# Mutating a minibinder against a Dokdonella winged-helix protein

Target sequence: MRSPITYLFDDFRLDRSARELRRDGVPVTVPTRVFDCLLYLIENRERAVGRDELVAALWGRVDVSDAQLGQIVLRARRAIGDDGNDQRYIRTMPKFGYRWLA

Starting binder: NLEELREEYREIREENDRLVAFYAKNWDSLSPETRELVDERMDEADELLDKLYAEIMAEIAALAARAAQ

Structure prediction before any mutation:
């Protein structure tokens, strides 16, 4: 049994099955790994996601630098307008990982 | 060979790590055009590192298979 899953926040729509991010109905183009980052954090929004867990989810391997992960998170924040100091949607949990706040 | 692949992987990752640090530090002062260029470079590095990692793992597996014969 299949169910379409769409996550709504502010003027954004993230469609799991279509693998699309839209803002006010307009597609926001992001790399696959950036989309997966948003999706993973949103789907695990009830808790903080540790660094190693997120790396494994996004790369399927452990040989990933902090800069590689940081770049993906930075791009994810920018795609949804969360690149300021207020961290409205993706909060950094120092020395642990990240959490979706909406 | 394996050593050459690992050296290339390390070099690309080190260069990209510096680019990411530059980008994160200077974001507010970068033009939209420069932001796009840096995004493109980071995307290219990400794809290349994935490709090189896959090639490295394939070479390791091939060497292990030959050793098991």
């Amino acid at each position: 049994m299949r169910s379409p899953i769409t996550y709504l926040f502010d003027d954004f729509r993230l469609d799991r099955s279509a693998r699309e991010l839209r803002r006010d109905g307009v597609p926001v183009t992001v790399p696959t790994r950036v989309f997966d980052c948003l999706l993973y954090l949103i789907e695990n929004r009830e808790r903080a996601v540790g660094r190693d867990e997120l790396v494994a989810a996004l790369w399927g391997r452990v040989d990933v630098s902090d800069a590689q992960l940081g770049q993906i998170v930075l791009r994810a924040r920018r795609a949804i307008g969360d690149d300021g100091n207020d961290q409205r949607y993706i909060r950094t949990m120092p020395k642990f990982g990240y959490r979706w706040l909406a | 060979n394996l050593e050459e692949l690992r050296e290339e992987y390390r070099e690309i990752r080190e260069e990209n790590d510096r680019l990411v640090a530059f980008y994160a530090k200077n974001w507010d002062s970068l033009s939209p055009e420069t932001r796009e260029l840096v995004d493109e470079r980071m995307d290219e590095a990400d794809e290349l590192l994935d490709k090189l990692y896959a090639e490295i793992m394939a070479e390791i597996a091939a060497l292990a298979a030959r050793a098991a014969q």

The target is a winged helix-turn-helix domain-containing protein from Dokdonella, possibly just one domain of it. The site combines helical residues, including Arg33, Ala67, Gln68, Gln71, Leu74, Arg75 and Arg78, with loop residues such as Pro31, Arg61, Asp63 and Ser65. The 69-residue binder meets it with two helices.

All structures and binding effects here are predicted by computer, not measured at the bench. Each mutant is made from, and compared with, the parent sequence, meaning the best design so far. Mutations always refer to the binder.

## Asp43Val

Consider Asp43Val. Does it raise, lower, or preserve binding to the target?

Prediction: Lowers it. Asp43, on helix 2, forms a salt bridge with the target's Arg75. Valine touches the target's Pro31 instead, and the binder's Asp39 stops resting against Arg75. A small hydrophobic contact seems poor compensation for the lost charge pair.

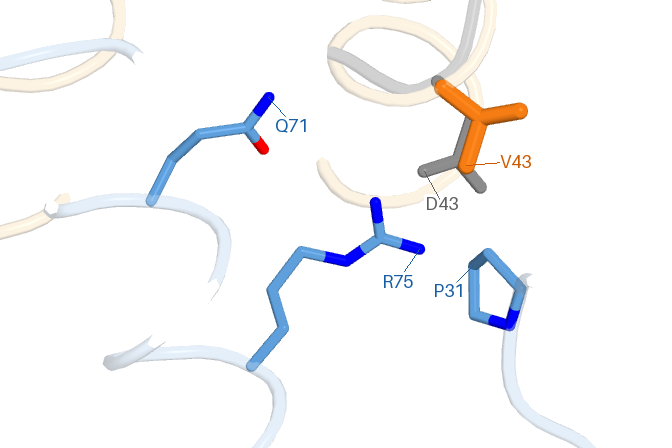
Asp43Val with target Pro31, Gln71 and Arg75, showing the old side chain in gray, the new one in orange and target residues in blue. Dashes in these pictures mark polar contacts in a single prediction; the discussion ignores those that don't recur across predictions.

## Tyr9Phe/Arg13Gln/Asp17Asn/Tyr53Trp

Would ordering Tyr9Phe/Arg13Gln/Asp17Asn/Tyr53Trp give me a better binder than I have now?

Prediction: No, an equivalent binder. On helix 1, Phe9 trades a hydrogen bond to the target's Asp63 backbone for packing against Arg61 and Asp63. Gln13 gives up the Asp63 salt bridge but hydrogen-bonds to target Gln68, while Asn17 keeps the bond to Ser65. On helix 2, Trp53 extends from target Arg61 to Asp63. Gains and losses may cancel.

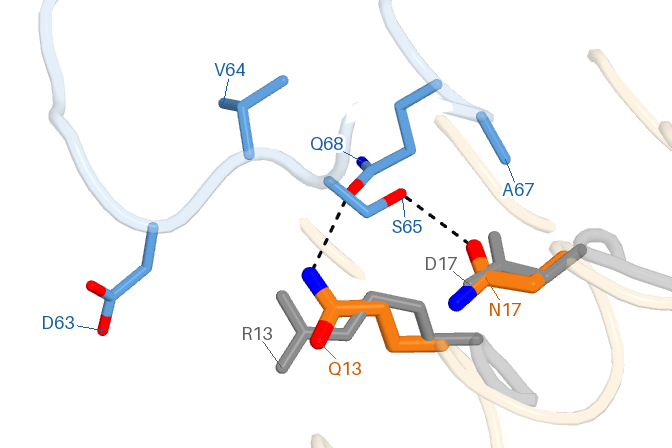
Arg13Gln and Asp17Asn with target Asp63, Val64, Ser65, Ala67 and Gln68.

## Val20Gln

Is binding to the target diminished in the Val20Gln mutant?

Prediction: Yes, diminished. Val20, on helix 1, lies against the target's Ala67 and Gln71. Glutamine keeps these contacts and adds a hydrogen bond to Gln71, but that bond may not repay the cost of shielding a polar amide from water.

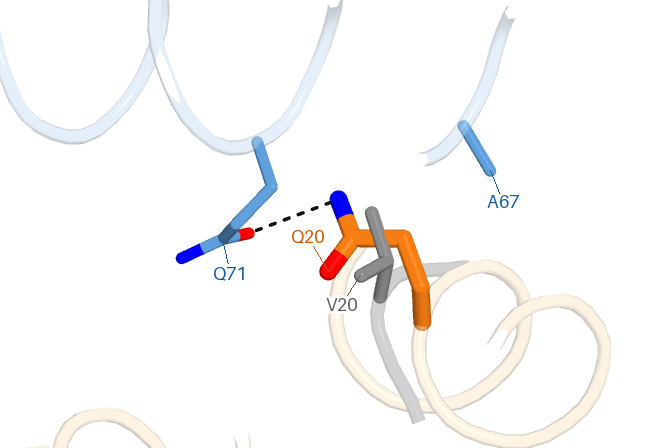
Val20Gln with target Ala67 and Gln71.

## Tyr53Gly

Would the binder bind better or worse after Tyr53Gly?

Prediction: Worse, apparently. Tyr53 rests against the target's Arg61, whereas glycine makes no lasting contact. New packing elsewhere, against target Asp63 and Arg75, does not compensate. The missing ring is a likely cause, and glycine may also loosen helix 2.

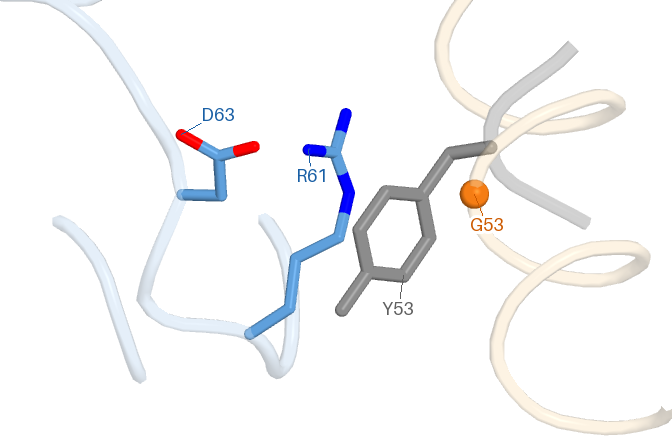
Tyr53Gly with target Arg61 and Asp63.

## Asp17Thr

Consider Asp17Thr. Does binding rise, fall, or hold?

Prediction: It holds, roughly. Threonine loses the hydrogen bond to the target's Ser65 but stays against Ala67, and the binder's Leu49 settles against target Gln68. The Ser65 bond appears dispensable.

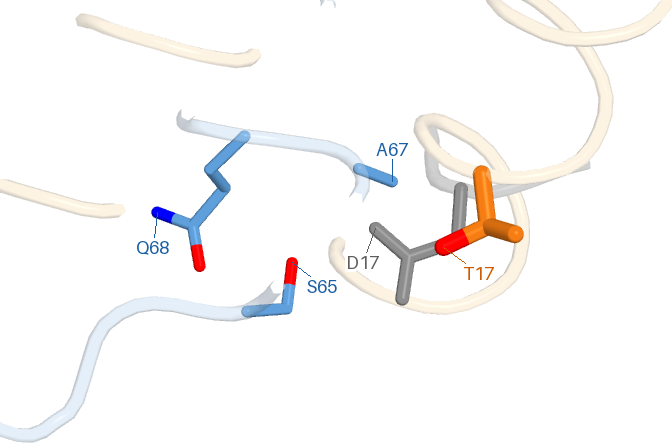
Asp17Thr with target Ser65, Ala67 and Gln68.

## Tyr9Ala/Asp17Glu/Met42Arg/Leu49Arg

Would ordering Tyr9Ala/Asp17Glu/Met42Arg/Leu49Arg give me a better binder?

Prediction: No, a far worse one. The complex cannot be modelled reliably, so its contacts are unknown. In the parent sequence, Met42 lies against target Gln71 and Leu49 grazes Arg61 and Gln68. Arginines at these helix 2 positions could be repelled by the arginine-rich site, though the lost ring at 9 or the longer acid at 17 may contribute.

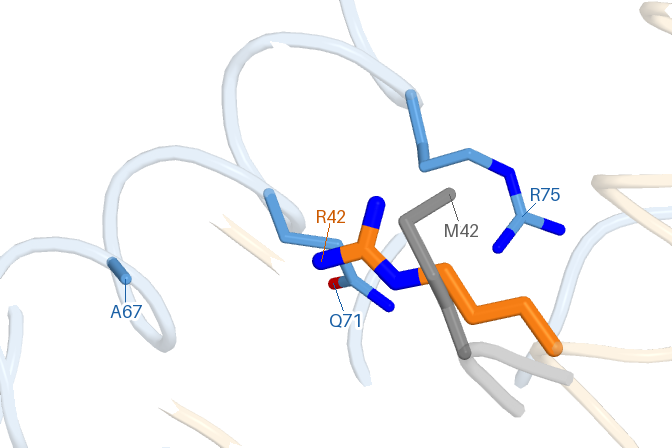
Met42Arg, laid onto the parent's pose, with target Ala67, Gln71 and Arg75.

## Tyr53Trp

Is binding diminished in the Tyr53Trp mutant?

Prediction: No, it is about the same. Tryptophan keeps the contact with target Arg61 and also reaches Asp63, while the binder's Met42 gains contact with Arg75. Either flat ring seems to suit Arg61, with no evident reward for extra size.

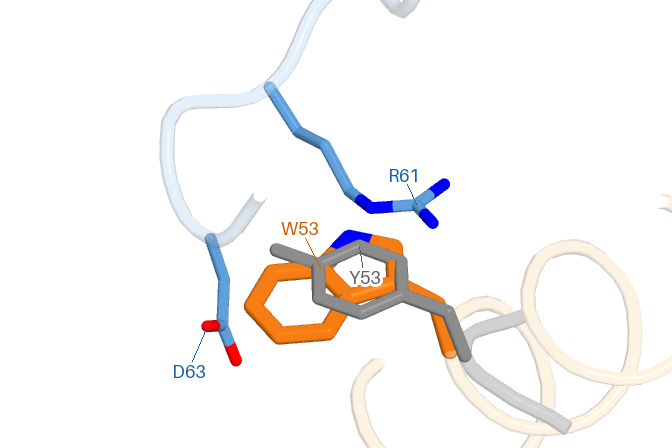
Tyr53Trp with target Arg61 and Asp63.

## Leu49His

Would the binder bind better or worse after Leu49His?

Prediction: Far worse. Leucine only brushes the target's Arg61 and Gln68, while histidine hydrogen-bonds to both. Farther away, the binder's Tyr23 loses its hydrogen bond to target Arg78. The contacts do not explain so large a drop; leucine may help hold the binder's own helices together.

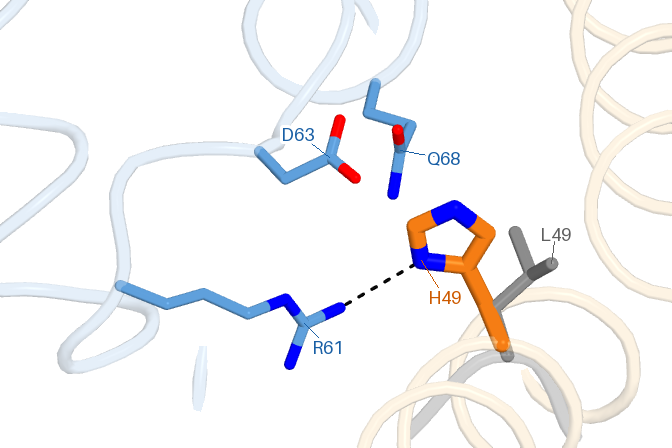
Leu49His with target Arg61, Asp63 and Gln68.

## Tyr9Trp

Consider Tyr9Trp. Does it raise, lower, or preserve binding?

Prediction: Preserves it, approximately. Tryptophan lies against the target's Asp63 in place of tyrosine's hydrogen bond to that residue's backbone. Aromatic packing seems an adequate substitute.

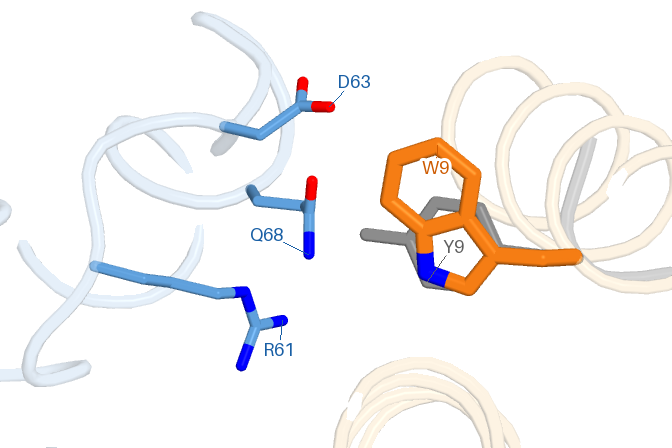
Tyr9Trp with target Arg61, Asp63 and Gln68.

## Asp17Arg/Asp39Leu/Met42Asn/Asp50Trp

Would I get a better binder by ordering Asp17Arg/Asp39Leu/Met42Asn/Asp50Trp?

Prediction: No, a much worse binder. No trustworthy arrangement of the complex emerges. In the parent sequence, Asp39 pairs with target Arg75 and Asp50 with Arg33 and Arg61. Removing these helix 2 acids while adding an arginine plausibly spoils the charge match, although no mutation can be singled out.

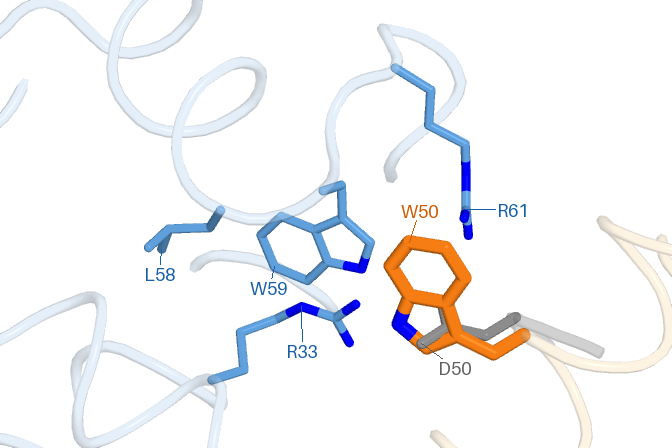
Asp50Trp, laid onto the parent's pose, with target Arg33, Leu58, Trp59 and Arg61.

## Tyr9Trp/Arg13Lys/Met42Phe/Asp43Glu

Is binding diminished in the Tyr9Trp/Arg13Lys/Met42Phe/Asp43Glu mutant?

Prediction: Yes, diminished. Phe42 keeps the contact with target Gln71, and Glu43 the salt bridge with Arg75. Lys13, however, replaces the Asp63 salt bridge with a backbone hydrogen bond, and the binder's Tyr23 lets go of target Leu74 and Arg78. Tyr9Trp is neutral alone, so suspicion falls on the other mutations.

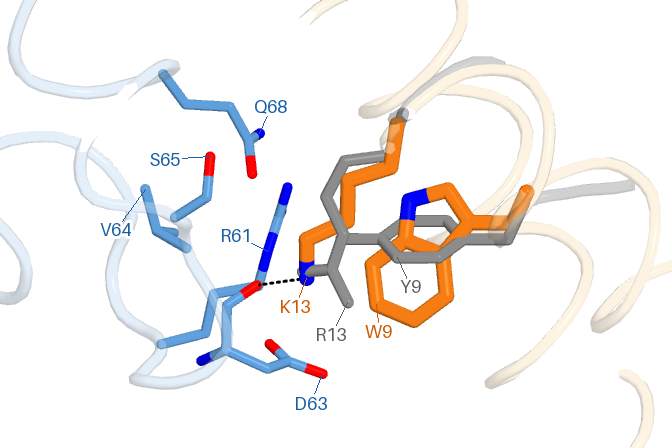
Arg13Lys and Tyr9Trp with target Arg61, Asp63, Val64, Ser65 and Gln68.

## Val20Leu/Trp27Arg/Asp43Ile/Asp46Glu

Would the binder bind better or worse after Val20Leu/Trp27Arg/Asp43Ile/Asp46Glu?

Prediction: Much worse. Leu20 keeps target Ala67 but loses Gln71. Trp27, on helix 1, rests against target Arg78, and its replacement puts a like charge there. Ile43 touches Arg75 without a salt bridge, while Glu46 keeps its pairing with Arg33 and adds a hydrogen bond to Gln68. The charge changes at 27 and 43 are plausible causes.

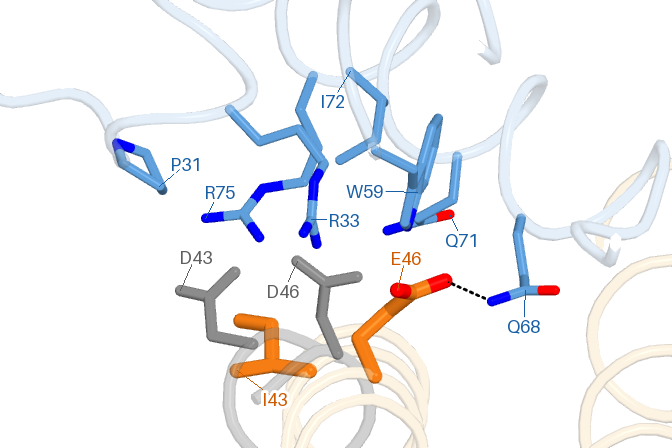
Asp46Glu and Asp43Ile with target Pro31, Arg33, Trp59, Gln68, Gln71, Ile72 and Arg75.

## Arg13Lys

Consider Arg13Lys. Does it raise, lower, or preserve binding?

Prediction: Lowers it sharply. Arginine forms a salt bridge with target Asp63 and touches Gln68; lysine only lies against Asp63 and bonds to its backbone. The binder's Asp17 also loses target Ser65 and Ala67, despite contacts gained elsewhere. Since the neutral mutant containing Gln13 lacks the salt bridge too, a wider rearrangement around this loop seems the likelier cause.

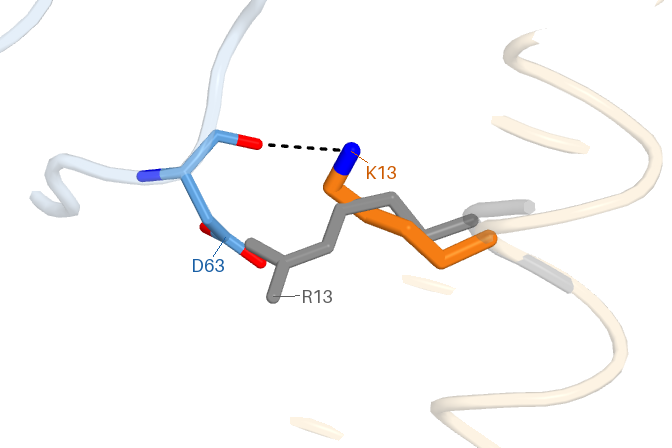
Arg13Lys with target Asp63, the parent binder laid onto the new pose.

## Arg13His/Asp46Glu/Asp50Glu/Tyr53Arg

Would ordering Arg13His/Asp46Glu/Asp50Glu/Tyr53Arg give me a better binder?

Prediction: No, a far worse binder. Its placement is too uncertain to read contacts from. The mutant changes the partner of target Asp63, lengthens the acids facing Arg33, and swaps the ring beside Arg61 for a positive charge. Any of these could contribute.

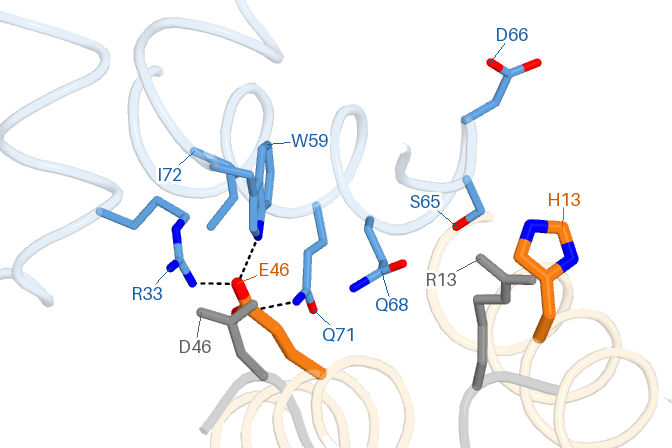
Arg13His and Asp46Glu with target Arg33, Trp59, Ser65, Asp66, Gln68, Gln71 and Ile72.

## Val20Ile

Is binding diminished in the Val20Ile mutant?

Prediction: No; it is enhanced. Isoleucine touches the same target residues as valine, Ala67 and Gln71. The gain comes even though the binder's Tyr23 loses its contact with Leu74 and its bond to Arg78, and Met42 eases away from Gln71. The extra carbon may fill the space better while keeping valine's branching and nonpolar character. This mutant becomes the parent sequence.

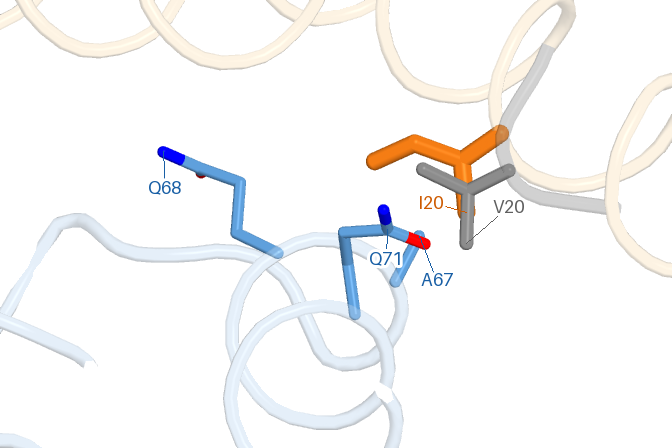
Val20Ile with target Ala67, Gln68 and Gln71.

## Trp27Phe/Met42Ile/Asp46Leu/Tyr53Thr

Would the binder bind better or worse after Trp27Phe/Met42Ile/Asp46Leu/Tyr53Thr?

Prediction: Far worse. The binder shifts on the target. Phe27 loses target Arg78, Ile42 meets Gln71, and Leu46 trades the Arg33 salt bridge for contact with Arg75. Thr53 leaves Arg61 for Arg33, Trp59 and Val62. Losing several anchors together may explain the drop.

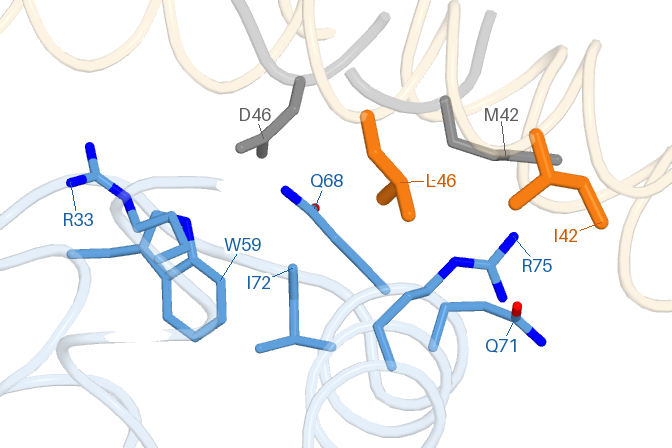
Asp46Leu and Met42Ile with target Arg33, Trp59, Gln68, Gln71, Ile72 and Arg75.

## Arg13Gln/Asn16Thr/Asp39Lys/Asp43Thr

Consider Arg13Gln/Asn16Thr/Asp39Lys/Asp43Thr. Does binding rise, fall, or hold?

Prediction: It falls steeply, with no dependable model of the complex. In the current parent, Asp39 pairs with target Arg75 and Arg78, and Asp43 with Arg75. Reversing one charge and removing the other is the likeliest problem, since Gln13 is tolerated in another mutant and Asn16 only skims target Gln68.

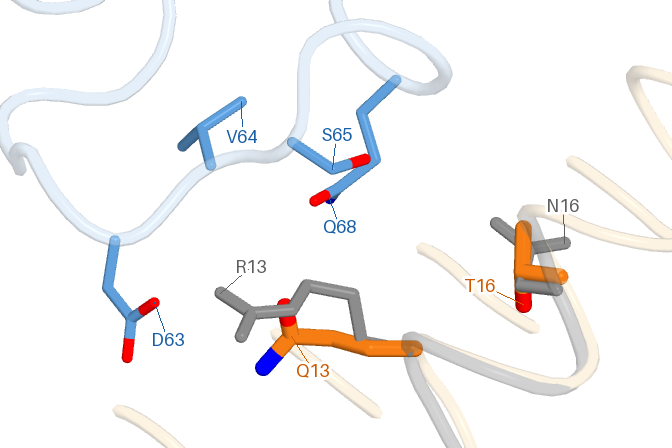
Arg13Gln and Asn16Thr, laid onto the parent's pose, with target Asp63, Val64, Ser65 and Gln68.

## Asp39Glu/Met42Leu/Asp43Arg/Tyr53Phe

Would ordering Asp39Glu/Met42Leu/Asp43Arg/Tyr53Phe give me a better binder?

Prediction: No, a much worse one. Leu42 meets target Gln71 and Phe53 stays against Arg61, but Glu39 merely grazes Arg78 and Arg43 finds no stable partner. Neither position now pairs with target Arg75, and repulsion from Arg43 is a reasonable suspect.

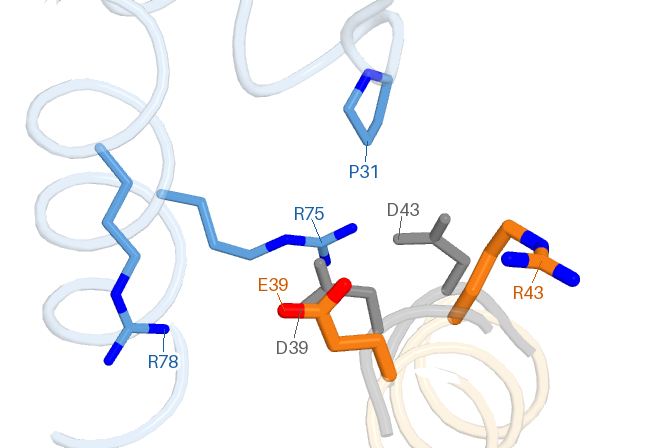
Asp39Glu and Asp43Arg with target Pro31, Arg75 and Arg78.

## Tyr9Phe/Ala24Met/Asp28Arg/Asp39Glu

Is binding diminished in the Tyr9Phe/Ala24Met/Asp28Arg/Asp39Glu mutant?

Prediction: No; it is enhanced. On helix 1, Ala24 and Asp28 have no lasting target contacts, but Met24 reaches Gly70, Gln71 and Leu74, and Arg28 hydrogen-bonds to the backbone of the target's loop residue Asp83. Phe9 gives up tyrosine's hydrogen bonds and lies against Arg61 and Asp63. Glu39 keeps the Arg78 salt bridge while only resting against Arg75.

The binder's Tyr23 regains its bond to Arg78, while Arg13 loses Asp63 and Gln68. The enlarged interface may account for the gain, but no mutation is tested alone. All four are carried forward.

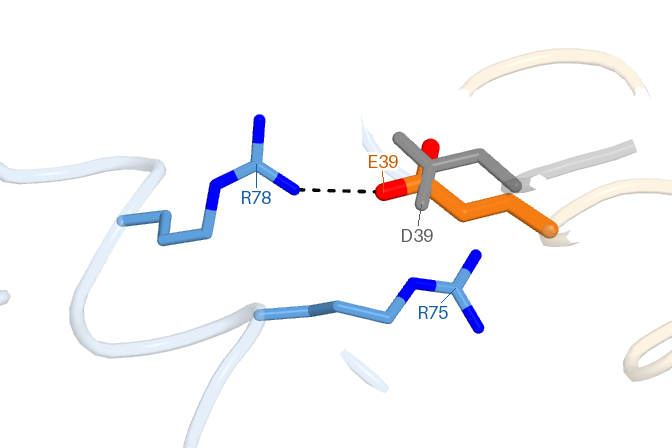
Asp39Glu with target Arg75 and Arg78.

## The resulting design

Best sequence: NLEELREEFREIREENDRLIAFYMKNWRSLSPETRELVEERMDEADELLDKLYAEIMAEIAALAARAAQ

This design carries Tyr9Phe/Val20Ile/Ala24Met/Asp28Arg/Asp39Glu. It is predicted to bind far better than the starting binder, with a confidently modelled interface.

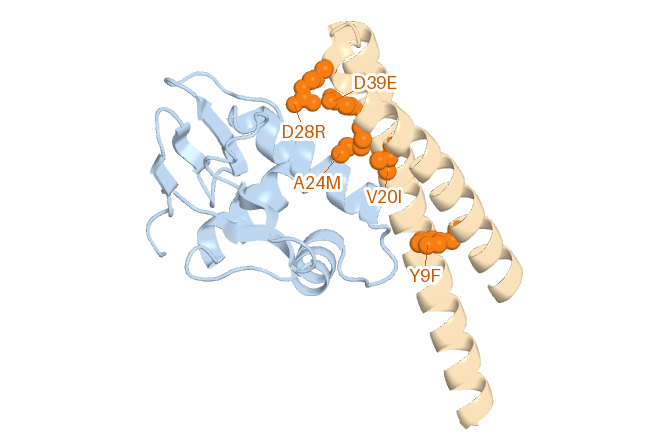
The final complex, with the target in pale blue, the binder in pale orange and side chains that differ from the start as orange spheres.

## What this target wants from a binder

The predictions favor acids along helix 2, facing the target's arginines: Glu39 for Arg78, Asp43 for Arg75, Asp46 for Arg33, and Asp50 for Arg33 and Arg61. Only position 43 is tested alone, but every mutant that removes one of these charges is predicted to bind worse.

On helix 1, they favor nonpolar side chains against the target's helix from Ala67 to Leu74. Isoleucine at 20 has the clearest support. Met24, like Arg28 reaching toward target Asp83, is supported only in combination.

Aromatic rings suit the flanks. The binder's Tyr23 and Trp27 meet target Arg78, while positions 9 and 53 meet the Arg61–Asp63 loop. Tyrosine, tryptophan or phenylalanine is tolerated at 9, and tyrosine or tryptophan at 53. Position 17 accepts a small polar residue.

The predictions argue against Lys13, Gln20, His49 and Gly53, and, less directly, against positive charges at 27, 39, 42, 43, 49 or 53. An added hydrogen bond is not enough to justify a mutation: Gln20 and His49 both add hydrogen bonding to the target, and both lower predicted binding.